The binder, an antibody Fv, covers a surface of the gammaproteobacterial sulfurtransferase TusA formed by helices, neighbouring loops and a few strand residues.

Target sequence: MPDRILDASGLHCPMPLLKTKLELNGMSPGQELEVIATDAGSARDIPAFLKLSSHELMSSSEADGCYHFVIRCGQR

Starting design: VH: EVQLVESGGGLVQPGGSLRLSCAASGYTFTIYSIHWVRQAPGKGLEWIGGILPFFGLTIFSPKFKGRFTISADTSKNTAYLQMNSLRAEDTAVYYCARESHGLFYDYWGQGTLVTVSS VL: DIQMTQSPSSLSASVGDRVTITCRASSSSELLKVHWYQQKPGKAPKLLIYSDSNLQSGVPSRFSGSRSGTDFTLTISSLQPEDFATYYCQQGLSGTTFGQGTKVEIK

A model of the two together, with the target as the first chain:
């Protein structure tokens, strides 16, 4: 079970990534965030952002037209 | 109307550098990625990389990472392609294109020719 | 990155012919979508079909796209004189890659 779930389905760039960044900023290191998105651009951009951050992508999957990301909050 | 206009192409010697510009208008610049795609004479389309200006987030074809950089100036609605250590094989028409949220290019500039020759 | 293998590299056809161009993706994903472009000499590419099968505004209905597994197809149901051009497929999910192109020429 993730510590938080962000349902960004139906939202378009930049909103899913923006909300992901905002949610992670309010979390403690080691906590897990699940992000649900339907926007194809966000599905590319969220992992790309995480590579440049201290956060860790724990899993990435696709189901029922949705992209699912589990992210471990990193150190600030 | 959405418009993209490339500029900065020209003749440059091998080993040289050149900066291309892509001036965008007619849409909200920050929320759509701008990508650079080139086409050598008689050849197909080759993706270089792109930038999402809202975050300054860049992605690159592994082929060009290190020699080329992409940036954007949101105050001027302009994206840039900085090309360094140019080689004859970099001779091409360089296009900028706006990427729609579905990861396709719905608007293209007219292209700017870069010729790398002694 | 996902590679797009486009075939044929060229074809000759007559006005009125049905033309089929195929791209095969190197990997499968239900989220992978393929887009199609037309390019005439000296011009930038023009979007025809996005997300496998959606017709871009202003594109004639003789153009259509379809998908079967990792095979993506562009079809021109009745070739017109203005359709003699080069066509490219493209995906953007894992890097951006274009097919090699298909030149459609007058027979």
């Amino acid at each position: 079970m993730p510590d938080r779930i962000l349902d960004a389905s139906g939202l378009h760039c930049p909103m899913p990534l923006l909300k992901t960044k905002l949610e992670l900023n309010g979390m403690s290191p080691g906590q897990e965030l699940e992000v649900i998105a339907t926007d194809a651009g966000s599905a590319r951009d969220i992992p790309a952002f995480l590579k440049l951050s201290s956060h860790e992508l724990m899993s990435s999957s696709e189901a029922d037209g949705c992209y699912h990301f589990v992210i471990r909050c990193g150190q600030r | 109307e959405v418009q993209l206009v490339e500029s900065g192409g020209g003749l440059v010697q091998p080993g040289g550098s050149l900066r291309l510009s892509c001036a965008a208008s007619g849409y909200t610049f920050t929320i759509y990625s701008i990508h650079w795609v080139r086409q050598a004479p008689g050849k197909g389309l080759e993706w270089i990389g792109g930038i999402l200006p809202f975050f300054g987030l860049t992605i690159f074809s592994p082929k060009f990472k290190g020699r080329f950089t992409i940036s954007a100036d949101t105050s001027k609605n302009t994206a840039y392609l900085q090309m360094n250590s140019l080689r004859a094989e970099d001779t091409a028409v360089y296009y900028c294109a706006r990427e729609s949220h579905g990861l396709f290019y719905d608007y293209w500039g007219q292209g700017t020719l870069v010729t790398v020759s002694s | 990155d996902i590679q797009m293998t486009q075939s044929p590299s060229s074809l000759s056809a007559s006005v009125g012919d049905r033309v089929t161009i195929t791209c095969r993706a190197s990997s499968s994903s239900e989220l992978l979508k393929v887009h199609w472009y037309q390019q005439k000499p000296g011009k930038a590419p023009k979007l025809l079909i996005y997300s496998d099968s959606n017709l871009q505004s202003g594109v004639p209905s003789r153009f259509s796209g379809s998908r079967s597994g990792t095979d993506f197809t562009l079809t021109i149901s009745s070739l017109q004189p203005e359709d003699f051009a080069t066509y490219y497929c493209q995906q953007g999910l894992s890097g951006t890659t274009f097919g090699q192109g298909t030149k459609v020429e007058i027979k």

Numbering runs sequentially along each chain. Binder residues are marked VH or VL, and unmarked residues belong to the target. Every structure and outcome here comes from computational prediction, and none is measured.

## Mutant 1

Problem: Does VH L52Y/VL L31K bring about stronger predicted binding than the starting design?

Solution: No, predicted binding weakens sharply. In the parent sequence, VH Leu52 rests against Cys13, and VL Leu31 against Glu62 and Tyr67. The mutant has no reliable pose. Tyrosine adds bulk and lysine adds charge, but either could be responsible.

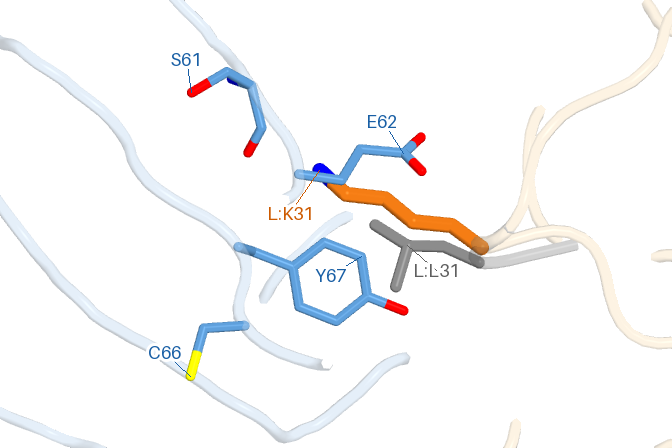
VL L31K is overlaid on the parent's pose near Glu62 and Tyr67, with the old side chain gray, the new one orange and target residues blue. Only one of the repeated predictions is pictured each time, with dashes for its possible hydrogen bonds; a bond that most other predictions lack is treated as absent in the text.

## Mutant 2

Problem: Would VH I59R strengthen the modelled grip on the target?

Solution: No, the modelled grip is much weaker. VH Ile59 lies against Arg44, and with arginine in its place the binder cannot be positioned confidently. Repulsion between the positive side chains is a likely cause.

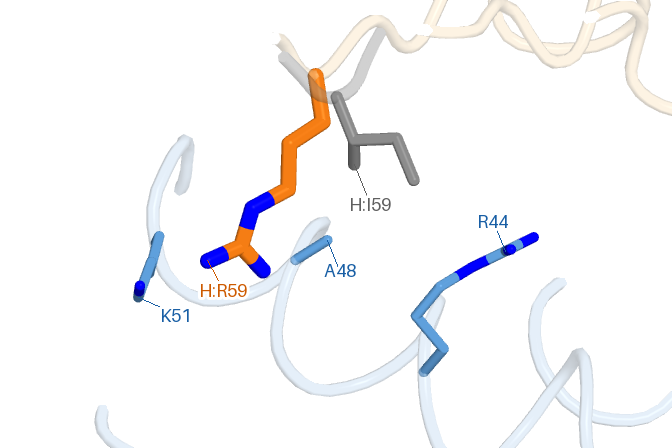
VH I59R is overlaid on the parent's pose near Arg44, Ala48 and Lys51.

## Mutant 3

Problem: Is VH E99G/VL E30S predicted to be better, worse or tied?

Solution: Far worse in the prediction. VH Glu99 forms a salt bridge with Arg44, whereas VL Glu30 only grazes Glu62 and Asp64. No dependable pose emerges. Removing the salt bridge is the more obvious suspect, though the edits are not separated.

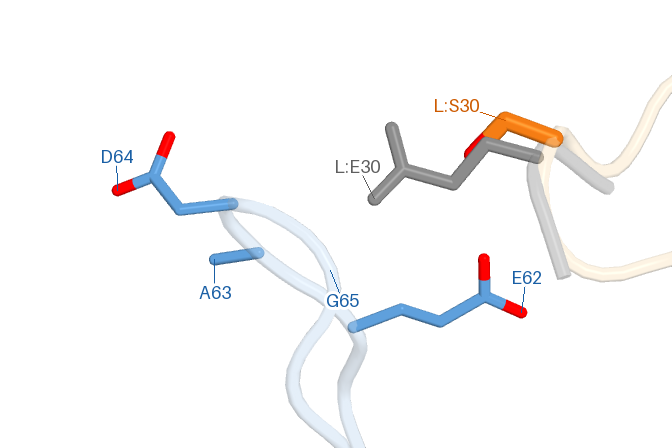
VL E30S is overlaid on the parent's pose near Glu62 and Asp64.

## Mutant 4

Problem: Does VH L57F/VL L31M sacrifice predicted binding strength?

Solution: Yes, predicted strength is sacrificed. VH Leu57 sits against Asp45, Ala48 and Phe49, and VL Leu31 against Glu62 and Tyr67. Both replacements are hydrophobic, yet the pose becomes uncertain, suggesting that shape matters at one or both sites.

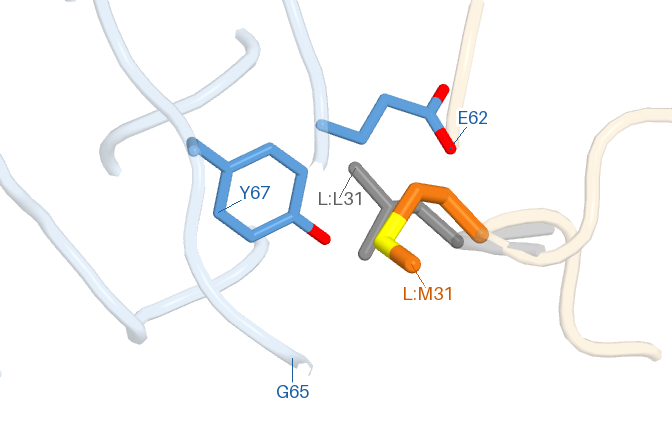
VL L31M is overlaid on the parent's pose near Glu62, Gly65 and Tyr67.

## Mutant 5

Problem: Does VL L31H bind more strongly than the parent sequence in the model?

Solution: No, modelled binding is far weaker, and no convincing pose remains. This edit stands alone, so it shows that the position itself matters. Histidine's flat, polar ring probably cannot reproduce leucine's fit against Glu62 and Tyr67.

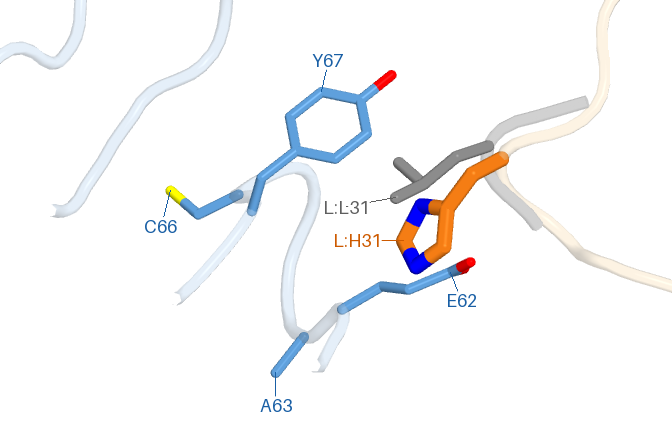
VL L31H is overlaid on the parent's pose near Glu62, Cys66 and Tyr67.

## Mutant 6

Problem: Would VH F55S/VL L31N tighten the predicted grip?

Solution: No, the predicted grip loosens greatly. VH Phe55 covers Pro14, Leu17, Leu18 and Lys21, a largely nonpolar patch that serine is too small to span. Asparagine also makes VL position 31 polar beside Tyr67. Either change could explain the lack of a reliable pose.

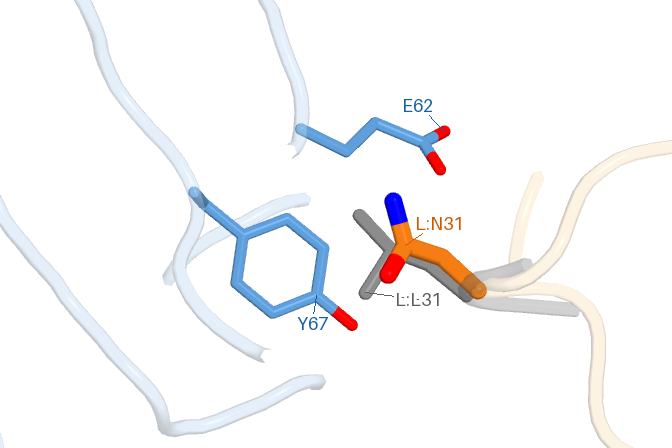
VL L31N is overlaid on the parent's pose near Glu62 and Tyr67.

## Mutant 7

Problem: Which describes the prediction for VH L52D/L103I: better, worse or a tie?

Solution: Worse, by a wide margin. In the parent sequence, VH Leu52 touches Cys13, and VH Leu103 lies on Ala40 and Gly41. The mutant's placement is unresolved. Aspartate may put a charge where it is unwelcome, or isoleucine's earlier branch may fit poorly against the helix.

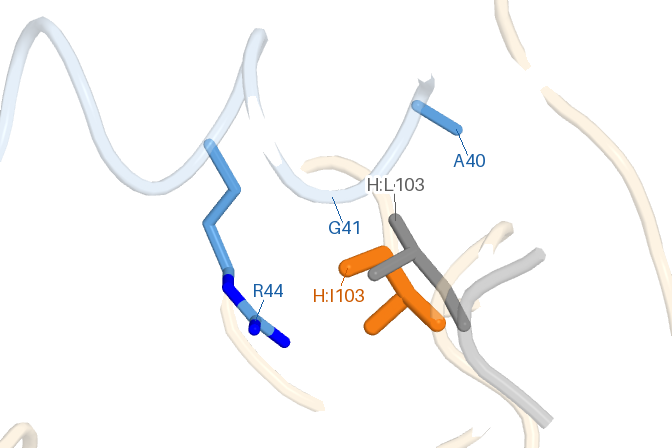
VH L103I is overlaid on the parent's pose near Ala40, Gly41 and Arg44.

## Mutant 8

Problem: Does VH I31L/S33R cost any predicted binding strength?

Solution: No, predicted strength improves, and this mutant becomes the parent sequence. VH Leu31 touches Pro14 as isoleucine did. VH Ser33 only brushed Arg44, but arginine reaches Cys13 and Gly41, hydrogen-bonds to the Gly41 backbone and forms a salt bridge with Asp45. The VL Gly92 backbone also gains a hydrogen bond to Arg44.

In exchange, VH Arg33 sits near the like-charged Arg44, VH His101 loses its backbone hydrogen bond with Gly41, and VH Leu103 leaves Gly41. Arginine's new contacts plausibly outweigh these costs, although the edits arrive together.

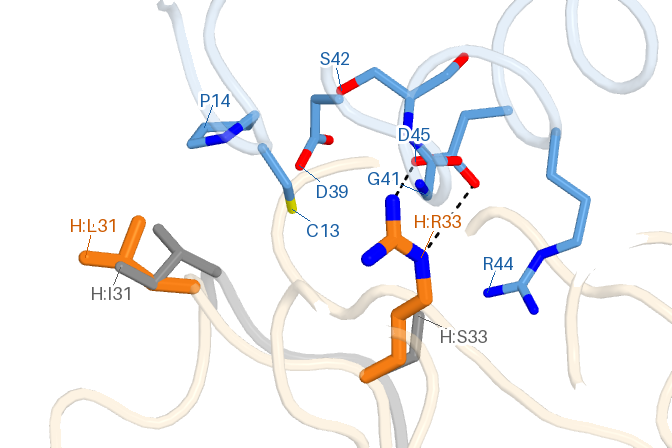
VH I31L/S33R is shown with Cys13, Pro14, Gly41, Arg44 and Asp45.

## Mutant 9

Problem: Does VL G92E bring about stronger computed binding than the new parent sequence?

Solution: No, computed binding weakens. Glutamate trades the backbone hydrogen bond to Arg44 for a salt bridge, and VH Leu57 picks up contact with Phe49. These contacts do not explain the decline. Perhaps the loop needs glycine's flexibility, or Arg44, already paired with VH Glu99, gains little from another acid.

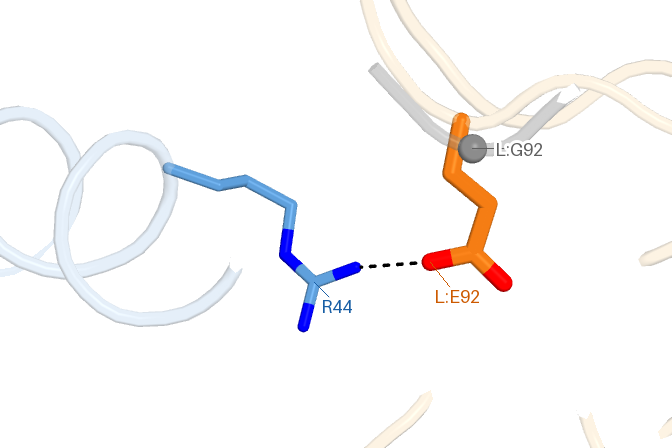
VL G92E is shown with Arg44.

## Mutant 10

Problem: Would VH F55M give a firmer predicted hold on the target?

Solution: No, the predicted hold weakens. Methionine keeps Leu17 and Lys21 and reaches Phe49, but gives up Pro14 and Leu18. A slender, flexible chain seems to cover this patch less well than phenylalanine's broad ring.

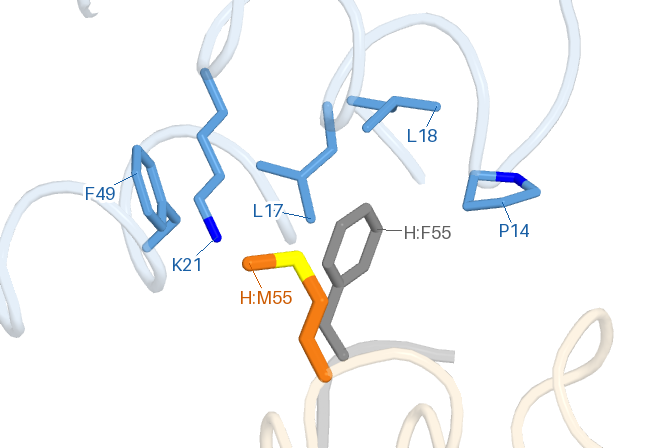
VH F55M is shown with Pro14, Leu17, Leu18, Lys21 and Phe49.

## Mutant 11

Problem: Does VH L52N come out better, worse or tied in the prediction?

Solution: Better, and the edit joins the parent sequence. Where leucine touched Cys13, asparagine lies against Asp45 and hydrogen-bonds to it. VH Leu57 gains contact with Phe49, while VH Leu31 loses Pro14.

A compact, neutral hydrogen-bond donor apparently suits this spot. That fits the earlier mutants, since aspartate could repel Asp45 and tyrosine is much larger, though both came with another edit and before VH Arg33 was present.

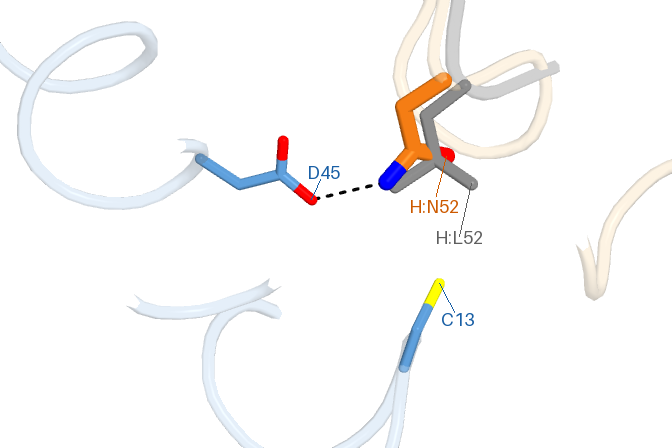
VH L52N is shown with Cys13 and Asp45.

## Mutant 12

Problem: Does VH F55Y/I59Q sacrifice modelled binding strength?

Solution: Yes, a great deal of modelled strength is lost, along with any trustworthy pose. Tyrosine brings a hydroxyl to the patch around Leu17 and Leu18, and glutamine replaces the nonpolar VH Ile59 beside Arg44. Added polarity at either site may be to blame.

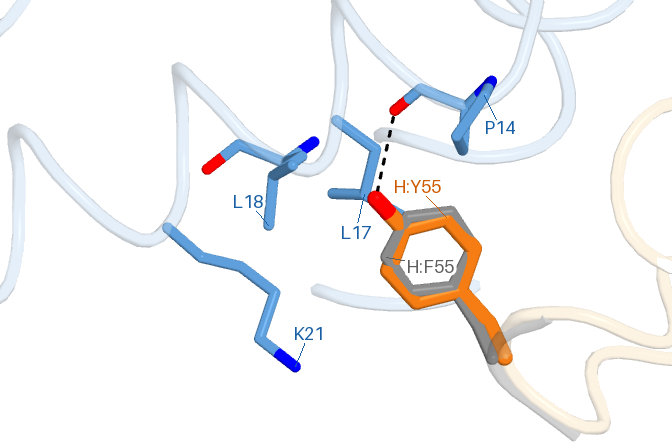
VH F55Y is shown with Pro14, Leu17, Leu18 and Lys21.

## Mutant 13

Problem: Is VH R33S/F54L expected to bind more strongly than the parent sequence?

Solution: No, expected binding falls steeply, and the pose is uncertain. Serine cannot replace arginine's salt bridge with Asp45 and is unlikely to reach the Gly41 backbone. Leucine also removes the ring that VH Phe54 lays on Pro14, so the loss cannot be assigned to the reversion alone.

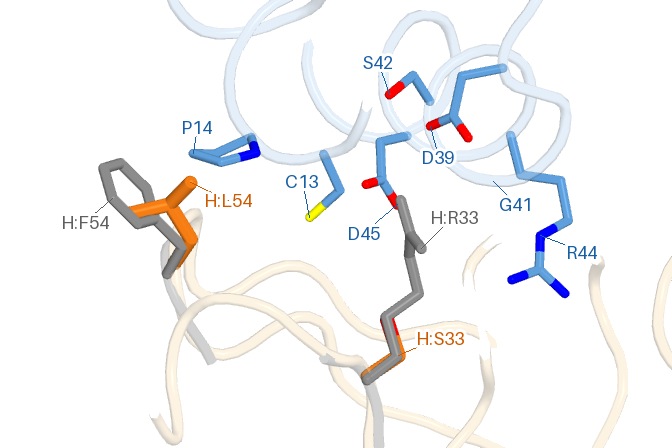
VH R33S/F54L is overlaid on the parent's pose near Cys13, Pro14, Gly41, Arg44 and Asp45.

## Mutant 14

Problem: Would VH E99L strengthen the computed grip?

Solution: No, the computed grip is far weaker, with no credible pose. Leucine cannot form glutamate's salt bridge with Arg44. This lone edit, in agreement with the earlier mutant carrying glycine here, suggests that the charge pair anchors the interface.

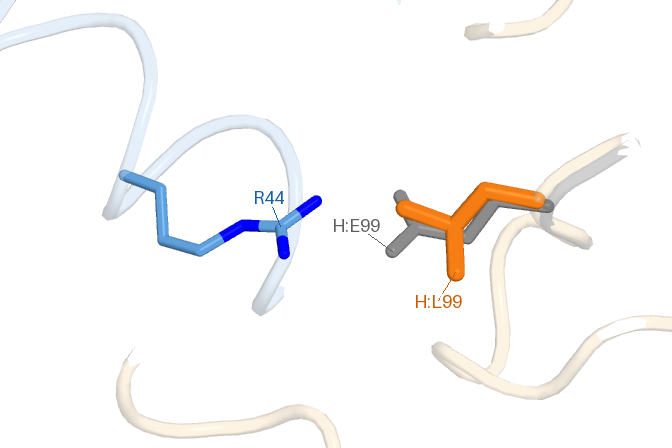
VH E99L is overlaid on the parent's pose near Arg44.

## Mutant 15

Problem: Is the forecast for VH F54I/F55W better, worse or a tie?

Solution: Much worse. In the parent sequence both phenylalanines meet Pro14, and VH Phe55 extends to Leu17, Leu18 and Lys21. The mutant cannot be placed with confidence. Isoleucine may miss the ring's fit against proline, or tryptophan may be too large.

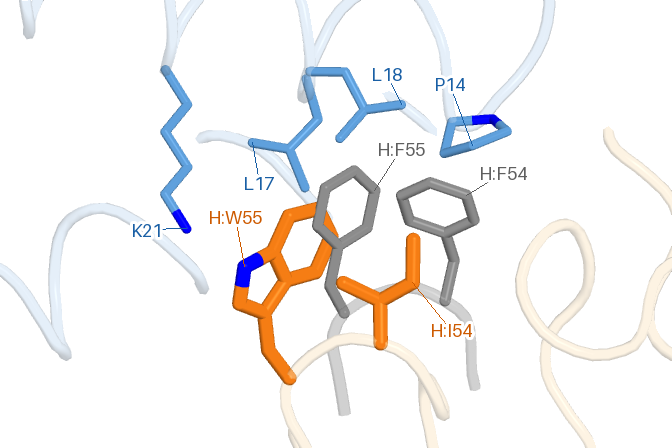
VH F54I/F55W is shown with Pro14, Leu17, Leu18 and Lys21.

## Mutant 16

Problem: Does VL S29F/L93Y give up predicted binding strength?

Solution: No, predicted strength improves, and both edits are kept. VL Ser29 hydrogen-bonded to Glu62, whereas phenylalanine makes no lasting target contact. VL Leu93 touched Tyr67, whereas tyrosine lies against Glu62 and hydrogen-bonds to it. The VL Gly92 backbone bond to Arg44 disappears. Tyrosine may be a better partner for Glu62 than serine was, but neither edit is tested alone.

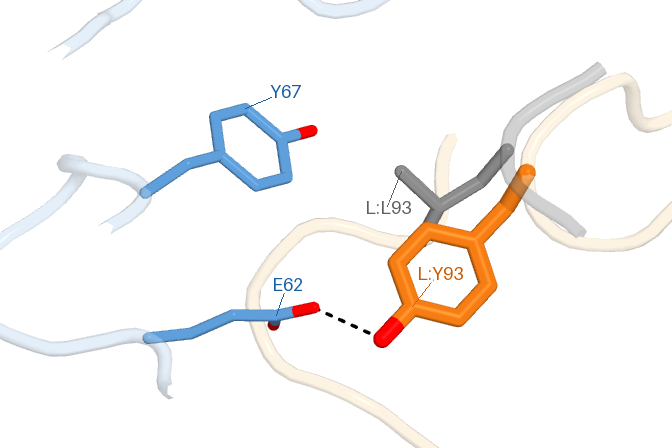
VL L93Y is shown with Glu62 and Tyr67.

## The resulting design

The best design carries VH I31L/S33R/L52N and VL S29F/L93Y. It is predicted to bind far better than the starting design, and its interface is modelled with moderate confidence.

Final design: VH: EVQLVESGGGLVQPGGSLRLSCAASGYTFTLYRIHWVRQAPGKGLEWIGGINPFFGLTIFSPKFKGRFTISADTSKNTAYLQMNSLRAEDTAVYYCARESHGLFYDYWGQGTLVTVSS VL: DIQMTQSPSSLSASVGDRVTITCRASSSFELLKVHWYQQKPGKAPKLLIYSDSNLQSGVPSRFSGSRSGTDFTLTISSLQPEDFATYYCQQGYSGTTFGQGTKVEIK

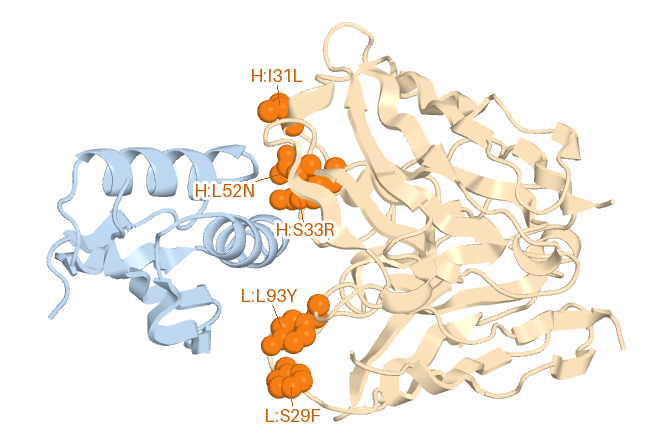
The whole final complex shows the target in pale blue, the binder in pale orange and the side chains that differ from the start as orange spheres.

## What the target wants

The predictions favor complementary partners for the adjacent charges of Arg44 and Asp45. Arg44 takes glutamate at VH 99, with nonpolar isoleucine alongside at VH 59. Asp45 takes arginine at VH 33, which also bonds to the Gly41 backbone, and neutral asparagine at VH 52.

Around this polar centre, they favor phenylalanines at VH 54 and 55 over Pro14, Leu17 and Leu18, and leucines at VH 57 against Phe49, VH 103 against Ala40 and VL 31 against Glu62 and Tyr67. Glu62 also accepts a hydrogen bond from tyrosine at VL 93. Support for VH 54, VH 57, VH 103 and VL 93 comes only from paired edits.

The predictions argue against removing the acid at VH 99, placing a positive charge at VH 59, adding glutamate at VL 92, or replacing VH Phe55 or VL Leu31, even with another hydrophobic residue.